# Designing a minibinder for ATP synthase subunit F

The target is ATP synthase subunit F from Bacteria candidate phyla.

Target sequence: MSGRALAIVGKRSTVMPFLATGARVVYVRKGECVKTVEDLIEDGMKIIFFTEEFIDELSEILLKYRTQTLPCLIPIPSGRGKTRIAIERIRGVIKKAVGADIFLEER

Starting binder: DSDLATMLLAAVEALLKADKPVSPPAKKVIKELEKILDESDDFSEEEEQEVLIKVIKKIAKVIN

Modelled complex:
């Protein structure tokens, strides 16, 4: 496989559309996600998205890497969301992380 | 359950951790993600999937 730094893991029906992203897409069934994610981490993946139905299966890995800067293990939502409050939080996080300069680069 | 905005927040934080110091391409992607988040209140489930694909594609382009 390529030396990509971003992977997407989950059931084929859920993650197949993400082939369009150019990321490394890996199909797994129940019971296969731990080994797959461990292999992706060993391959040097920096960001690993996984579909949320695997969150319980991955609990040990999520705990192991919780305090590390990388890799980042991110659940993909089920497609239901009400995001208004989260949008305001994300905007604040972006401003703190990169500063006002990214929004006022013409200053 | 997880939602679009929570995933996008985690993705922005991951991008900032993966791209140190924050490169100009990464700053551009972060600004684009902010615009998408501002527009996301009214997304249908189909629109949310398309947005997720678009966002992950932009992040992958920066870090791959």
């Amino acid at each position: 496989m390529s030396g990509r730094a971003l992977a997407i893991v989950g059931k084929r029906s859920t993650v197949m559309p993400f082939l369009a992203t150019g990321a490394r897409v890996v199909y797994v069934r129940k019971g296969e996600c731990v080994k797959t994610v461990e292999d992706l981490i060993e391959d040097g993946m920096k960001i690993i998205f996984f579909t949320e139905e695997f969150i319980d299966e991955l609990s040990e890995i999520l705990l192991k890497y919780r305090t590390q800067t990388l890799p980042c293990l991110i659940p993909i939502p089920s497609g239901r969301g009400k995001t208004r409050i989260a949008i305001e939080r994300i905007r604040g996080v972006i401003k703190k992380a990169v500063g006002a300069d990214i929004f006022l680069e013409e200053r | 359950d997880s939602d679009l905005a929570t995933m996008l927040l985690a993705a922005v934080e991951a991008l900032l951790k993966a791209d140190k110091p924050v490169s100009p391409p990464a700053k551009k992607v972060i600004k684009e993600l902010e615009k998408i988040l501002d527009e996301s209140d009214d997304f249908s489930e189909e629109e949310e999937q398309e947005v997720l694909i678009k966002v992950i594609k932009k992040i992958a382009k920066v870090i791959n």

All structures and binding effects here are inferred by computation, not observed.

## Round 1

What verdict would you give the binder replacements S2A and A11V? Neutral; predicted binding is flat. Position 2 makes no lasting contact either way. In helix 1, V11 settles against target F49, which alanine only grazed, but binder A18 loses target K46. The starting design remains the current lead.

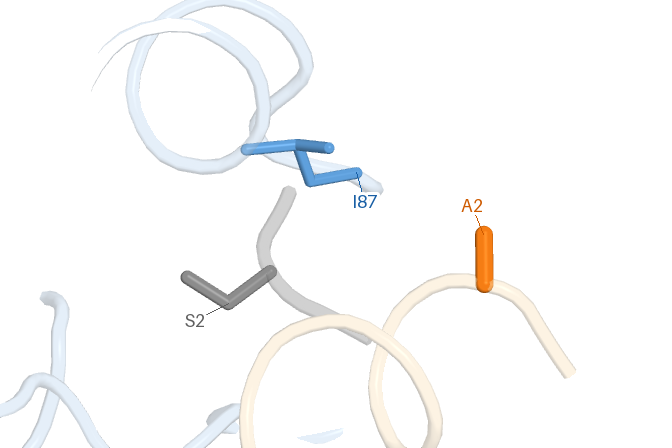
S2A near target I87, with the old side chain gray, the new one orange and target residues blue. These views use one predicted model apiece and draw its polar contacts as dashes; only those that persist from model to model count as bonds in the text.

## Round 2

Does predicted binding rise after A5S and L15G? No, it falls. Binder A5 rested on target A86 and L15 brushed target I47, but the variant cannot be placed reliably. Glycine may destabilize helix 1, though either replacement could be responsible.

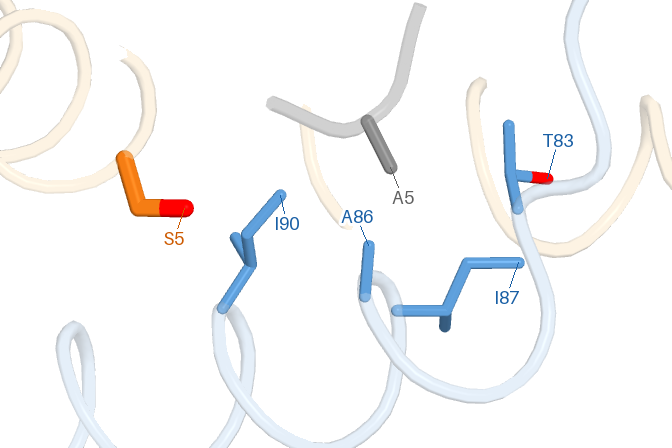
A5S laid onto the earlier pose, beside target T83, A86, I87 and I90.

## Round 3

Should E13D, V22A and I63L go into the design? They are optional, and are left out; predicted binding seems unaffected. Binder I63 lay against target A5, L6 and I47, whereas leucine only skims I47. Neither D13 nor A22 holds a contact. The binder shifts, and new helix 1 contacts may offset the losses.

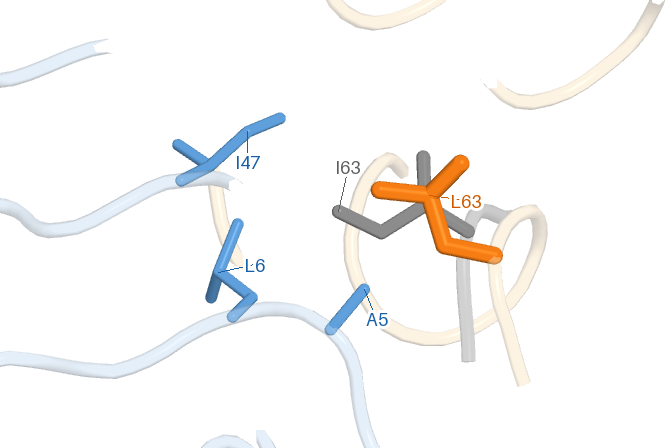
I63L beside target A5, L6 and I47.

## Round 4

How would binding shift with L8F and D41S? It is predicted to stay level. The larger F8 leans on target I90, which leucine hardly reached, while S41 gives up faint contacts with target T83, R84 and I87. Binder L52 also loses target P77.

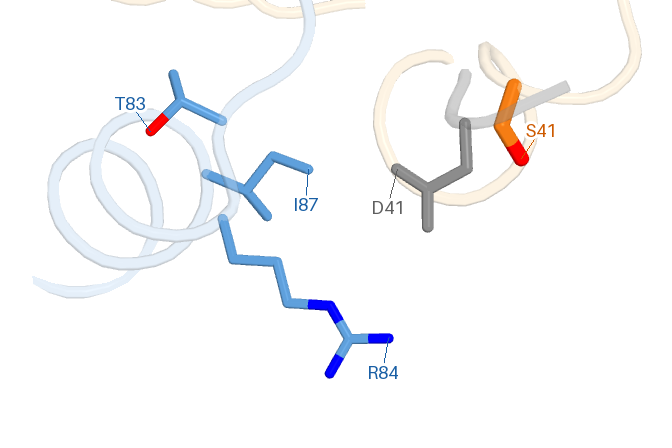
D41S beside target T83, R84 and I87.

## Round 5

Can you tell how binding shifts, if at all, with M7F and K17R? The prediction shifts sharply upward, making this the current lead. Binder F7 keeps methionine's contacts with target F49, I74 and P77 and adds I76, suggesting that a ring fills this hydrophobic patch better.

Binder K17 simply rested on target T69; arginine also reaches C72 and hydrogen-bonds to the Q68 and T69 backbone. The pose moves, breaking the salt bridge from binder D38 to target R91. The gain belongs to the pair.

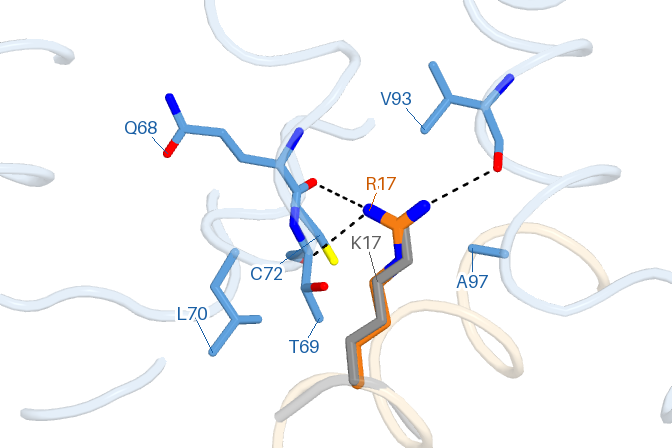
K17R beside target Q68, T69, L70, C72, V93 and A97.

## Round 6

How would you judge F43M and I63V? Unfavourably; predicted binding goes down. Binder position 43 stays off the target. The shorter V63 keeps target A5 and L6 but loses I47, a plausible cost, although weaker contact here was tolerated in round 3.

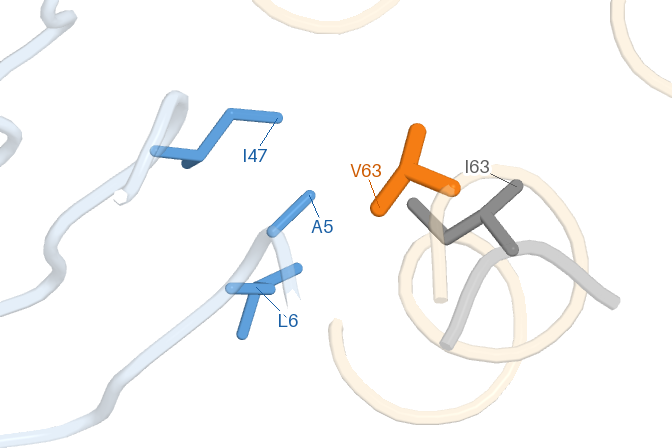
I63V beside target A5, L6 and I47.

## Round 7

Does computed binding rise after E13Q and E34A? No, it drops. Binder E13 lay along target I94, while glutamine just grazes V93. Position 34 has no stable contact either way. The pose shifts and binder R17 loses its hydrogen bond to target Q68, but the cause is unclear.

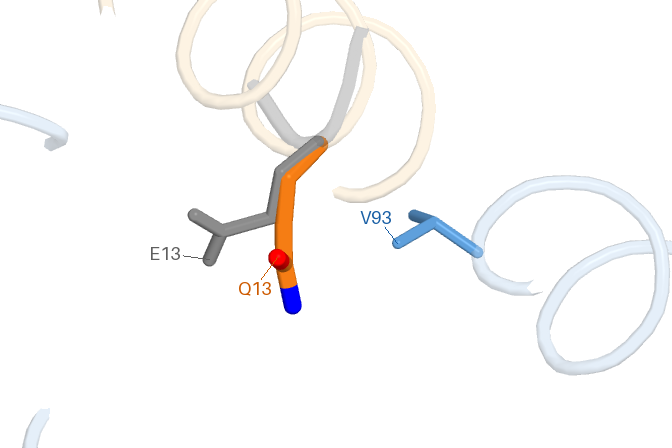
E13Q beside target V93.

## Round 8

Should E13L and A18Q be kept? No; they seem to undermine predicted binding. L13 still meets target I94. Q18 stays against target K46 and I47 but loses alanine's backbone hydrogen bond to K46, perhaps because the end of helix 1 has little room.

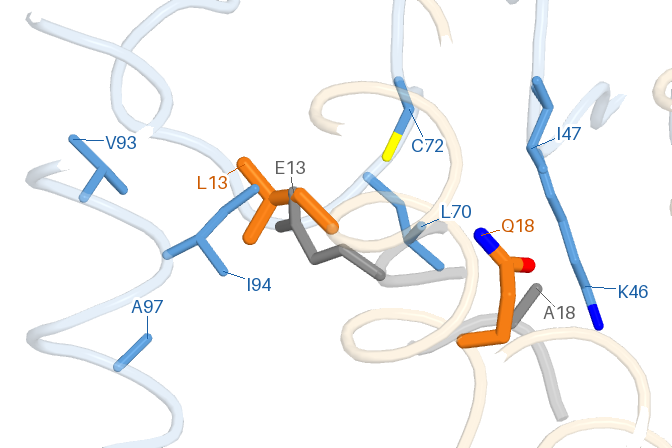
A18Q and E13L beside target K46, I47, L70, C72, V93, I94 and A97.

## Round 9

How would binding respond to F7V and E34N? It is expected to weaken greatly. V7 retains target I76 and P77 but loses F49 and I74, while N34 merely brushes target I102. An underfilled hydrophobic patch is the likelier explanation.

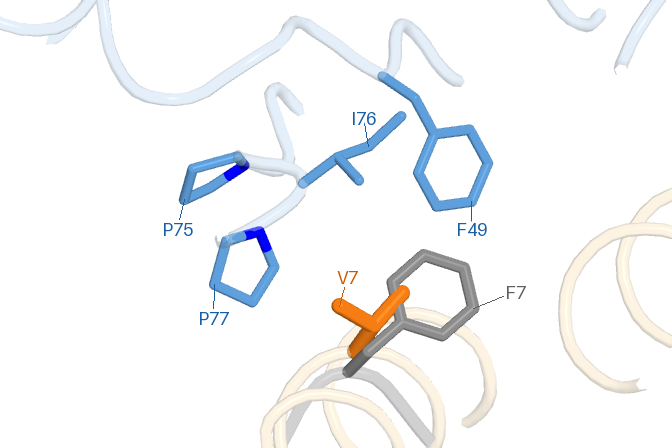
F7V beside target F49, P75, I76 and P77.

## Round 10

Can you tell which way E13I and I53W move binding? Steeply downward, in the prediction. I13 keeps target I94. In helix 3, W53 adds target A20, T21 and a P17 backbone hydrogen bond to isoleucine's contacts with P17 and F18. Yet the binder shifts and its L52 loses F18, so the bulk may disturb neighbouring packing.

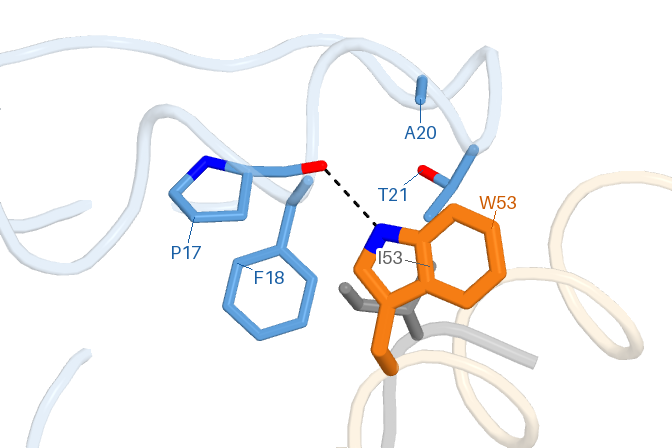
I53W beside target P17, F18, A20 and T21.

## Round 11

What is your verdict on F7A, L9F and A60D? Very unfavourable; predicted binding plunges. A7 only skims the patch that phenylalanine filled, echoing round 9. F9 gains target V93 and D60 meets target A23, but the latter puts a charge near nonpolar surface, a possible further cost.

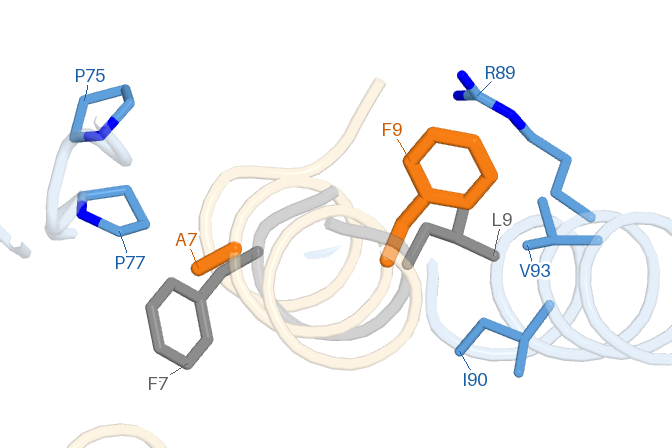
F7A and L9F beside target P75, P77, R89, I90 and V93.

## Round 12

Does predicted binding rise after E13D, R17M and K57R? No, it stays flat, and the current lead stands. D13 keeps target I94 and R57 keeps target T21. M17 still lies against target T69 and C72 without arginine's hydrogen bonds, suggesting those bonds are dispensable in this combination.

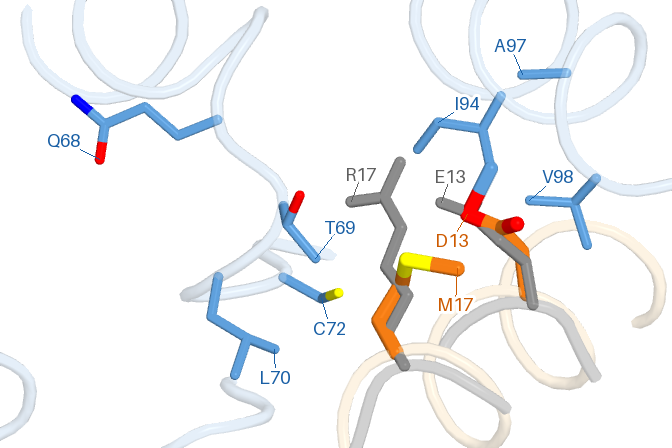
R17M and E13D beside target Q68, T69, L70, C72, I94, A97 and V98.

## Round 13

Should A10D and E45Q be adopted? No; modelled binding weakens. Q45 gains a hydrogen bond to the target G79 backbone. D10 meets target I74 as alanine did, but pressing a carboxylate against a hydrophobic side chain probably costs more than that bond returns.

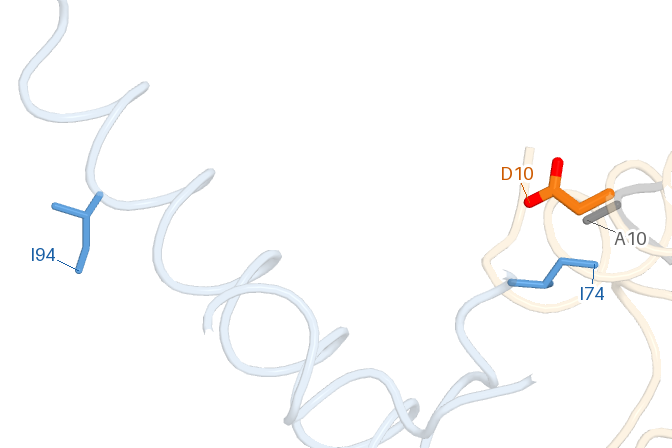
A10D beside target I74 and I94.

## Round 14

What would I30M and I56L do to binding? It is predicted to weaken sharply. Binder position 30 makes no firm contact either way. I56 nestled among target L6, I8, F18, T21 and F49, and leucine loses L6. Branching may matter here, though M30 could also disturb the binder's fold.

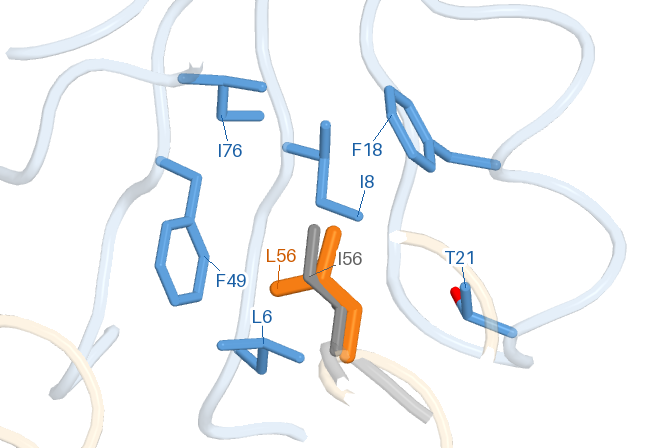
I56L beside target L6, I8, F18, T21, F49 and I76.

## Round 15

Can you say how binding shifts with I30R and I59A? The prediction shifts far downward. R30 only brushes target E105, and A59 nearly loses isoleucine's contact with target L6. The pose moves; removing these hydrophobic side chains may loosen both the interface and the binder's core.

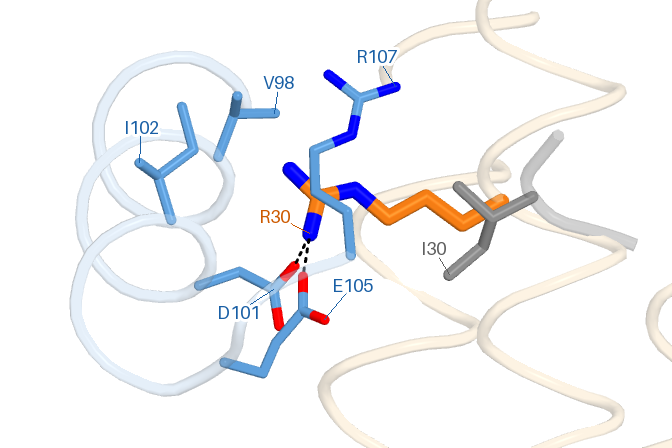
I30R beside target V98, D101, I102, E105 and R107.

## Round 16

How would you rate E45L, L52A and I53M? Unfavourably; computed binding declines. L45 gains target G79, but A52 loses target F18 and M53 loses target P17. Thinner packing along helix 3 probably outweighs the addition.

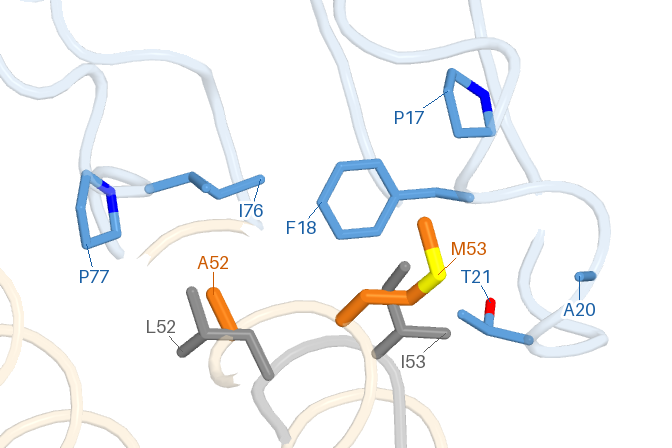
I53M and L52A beside target P17, F18, A20, T21, I76 and P77.

## Round 17

Does predicted binding rise after A11I and N64D? No, it falls heavily. I11 reaches target F49, where alanine only grazed I74. Binder N64 hydrogen-bonded to the target A5 and L6 backbone; aspartate bonds to R4 and A5 instead. The pose shifts, costing binder R17 its bond to target T69, and either replacement might be the cause.

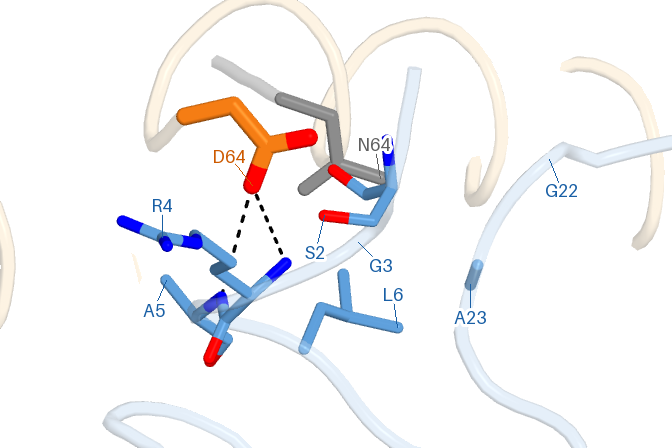
N64D beside target S2, G3, R4, A5, L6, G22 and A23.

## Round 18

Should D3G, R17H and I59R go forward? No; they seem to damage predicted binding severely. Binder D3 lay against target P77 and T83, R17 against T69 and C72, and I59 against L6. No reliable pose emerges, so new contacts are unknown, but a charged arginine seems ill suited to target L6.

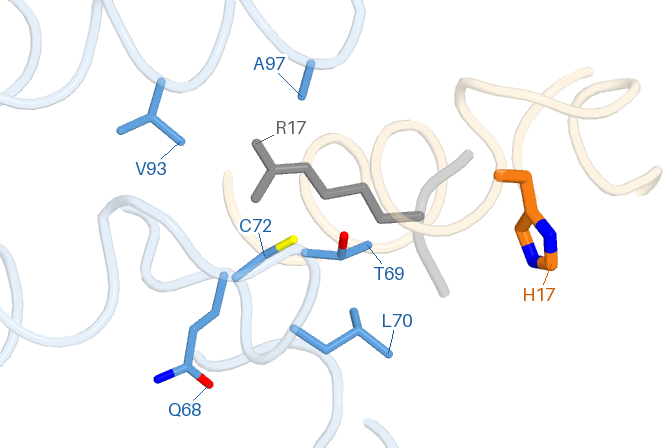
R17H laid onto the earlier pose, beside target Q68, T69, L70, C72, V93 and A97.

## Round 19

How would binding change with L8I, D38E and K57R? It is predicted to strengthen, and this becomes the current lead. Binder positions 8 and 38 make no lasting contact before or after, and R57 rests on target T21 as lysine did. Elsewhere, binder A11 gains target F49 and Q49 gains target P17, although R17 nears the like-charged target R91. These contacts do not clearly explain the gain.

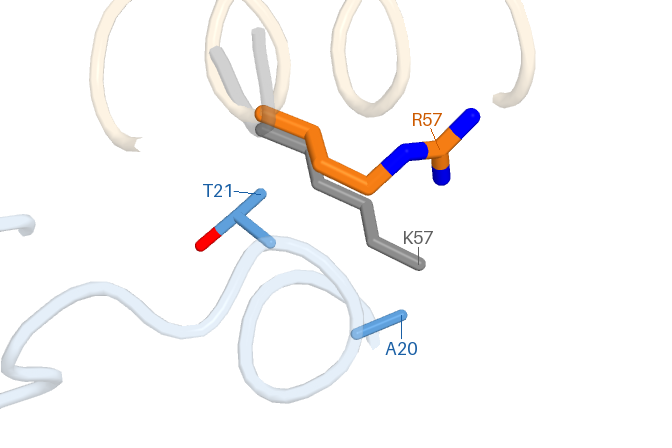
K57R beside target A20 and T21.

## What this target wants

The best design carries M7F, L8I, K17R, D38E and K57R. It is predicted to bind far better than the start, with a confidently modelled interface.

Final binder: DSDLATFILAAVEALLRADKPVSPPAKKVIKELEKILEESDDFSEEEEQEVLIKVIRKIAKVIN

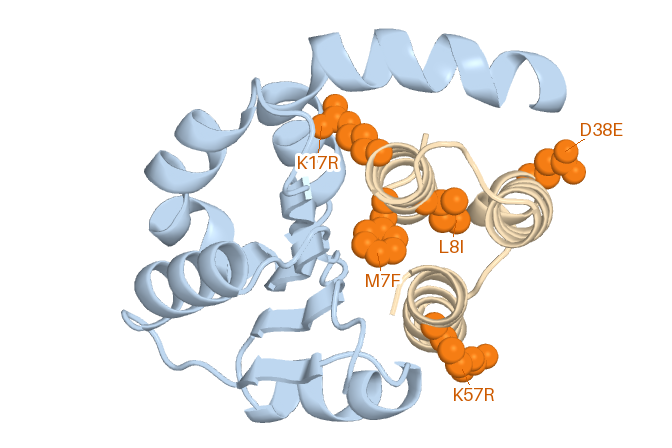
The final complex, with the target pale blue, the binder pale orange and side chains that differ from the start as orange spheres.

On binder helix 1, the predictions favor a large hydrophobic side chain at position 7, ideally phenylalanine, against target F49, I74, I76 and P77. They favor alanine at 10 and 18, and a long side chain, arginine or methionine, at 17 against target T69 and C72. Position 13 fares best with an acidic residue; the final E13 forms a salt bridge with target R91.

On helix 3, they favor binder L52, I53, I56, I59 and I63 covering the largely hydrophobic surface around target L6, P17, F18 and I47, followed by N64 bonding to the target backbone. Binder I30 also looks worth keeping, possibly for the fold.

Since replacements always came in groups, these preferences are inferences. The predictions argue against shrinking the hydrophobic anchors, placing charges against nonpolar target residues, and adding bulk merely to gain contacts.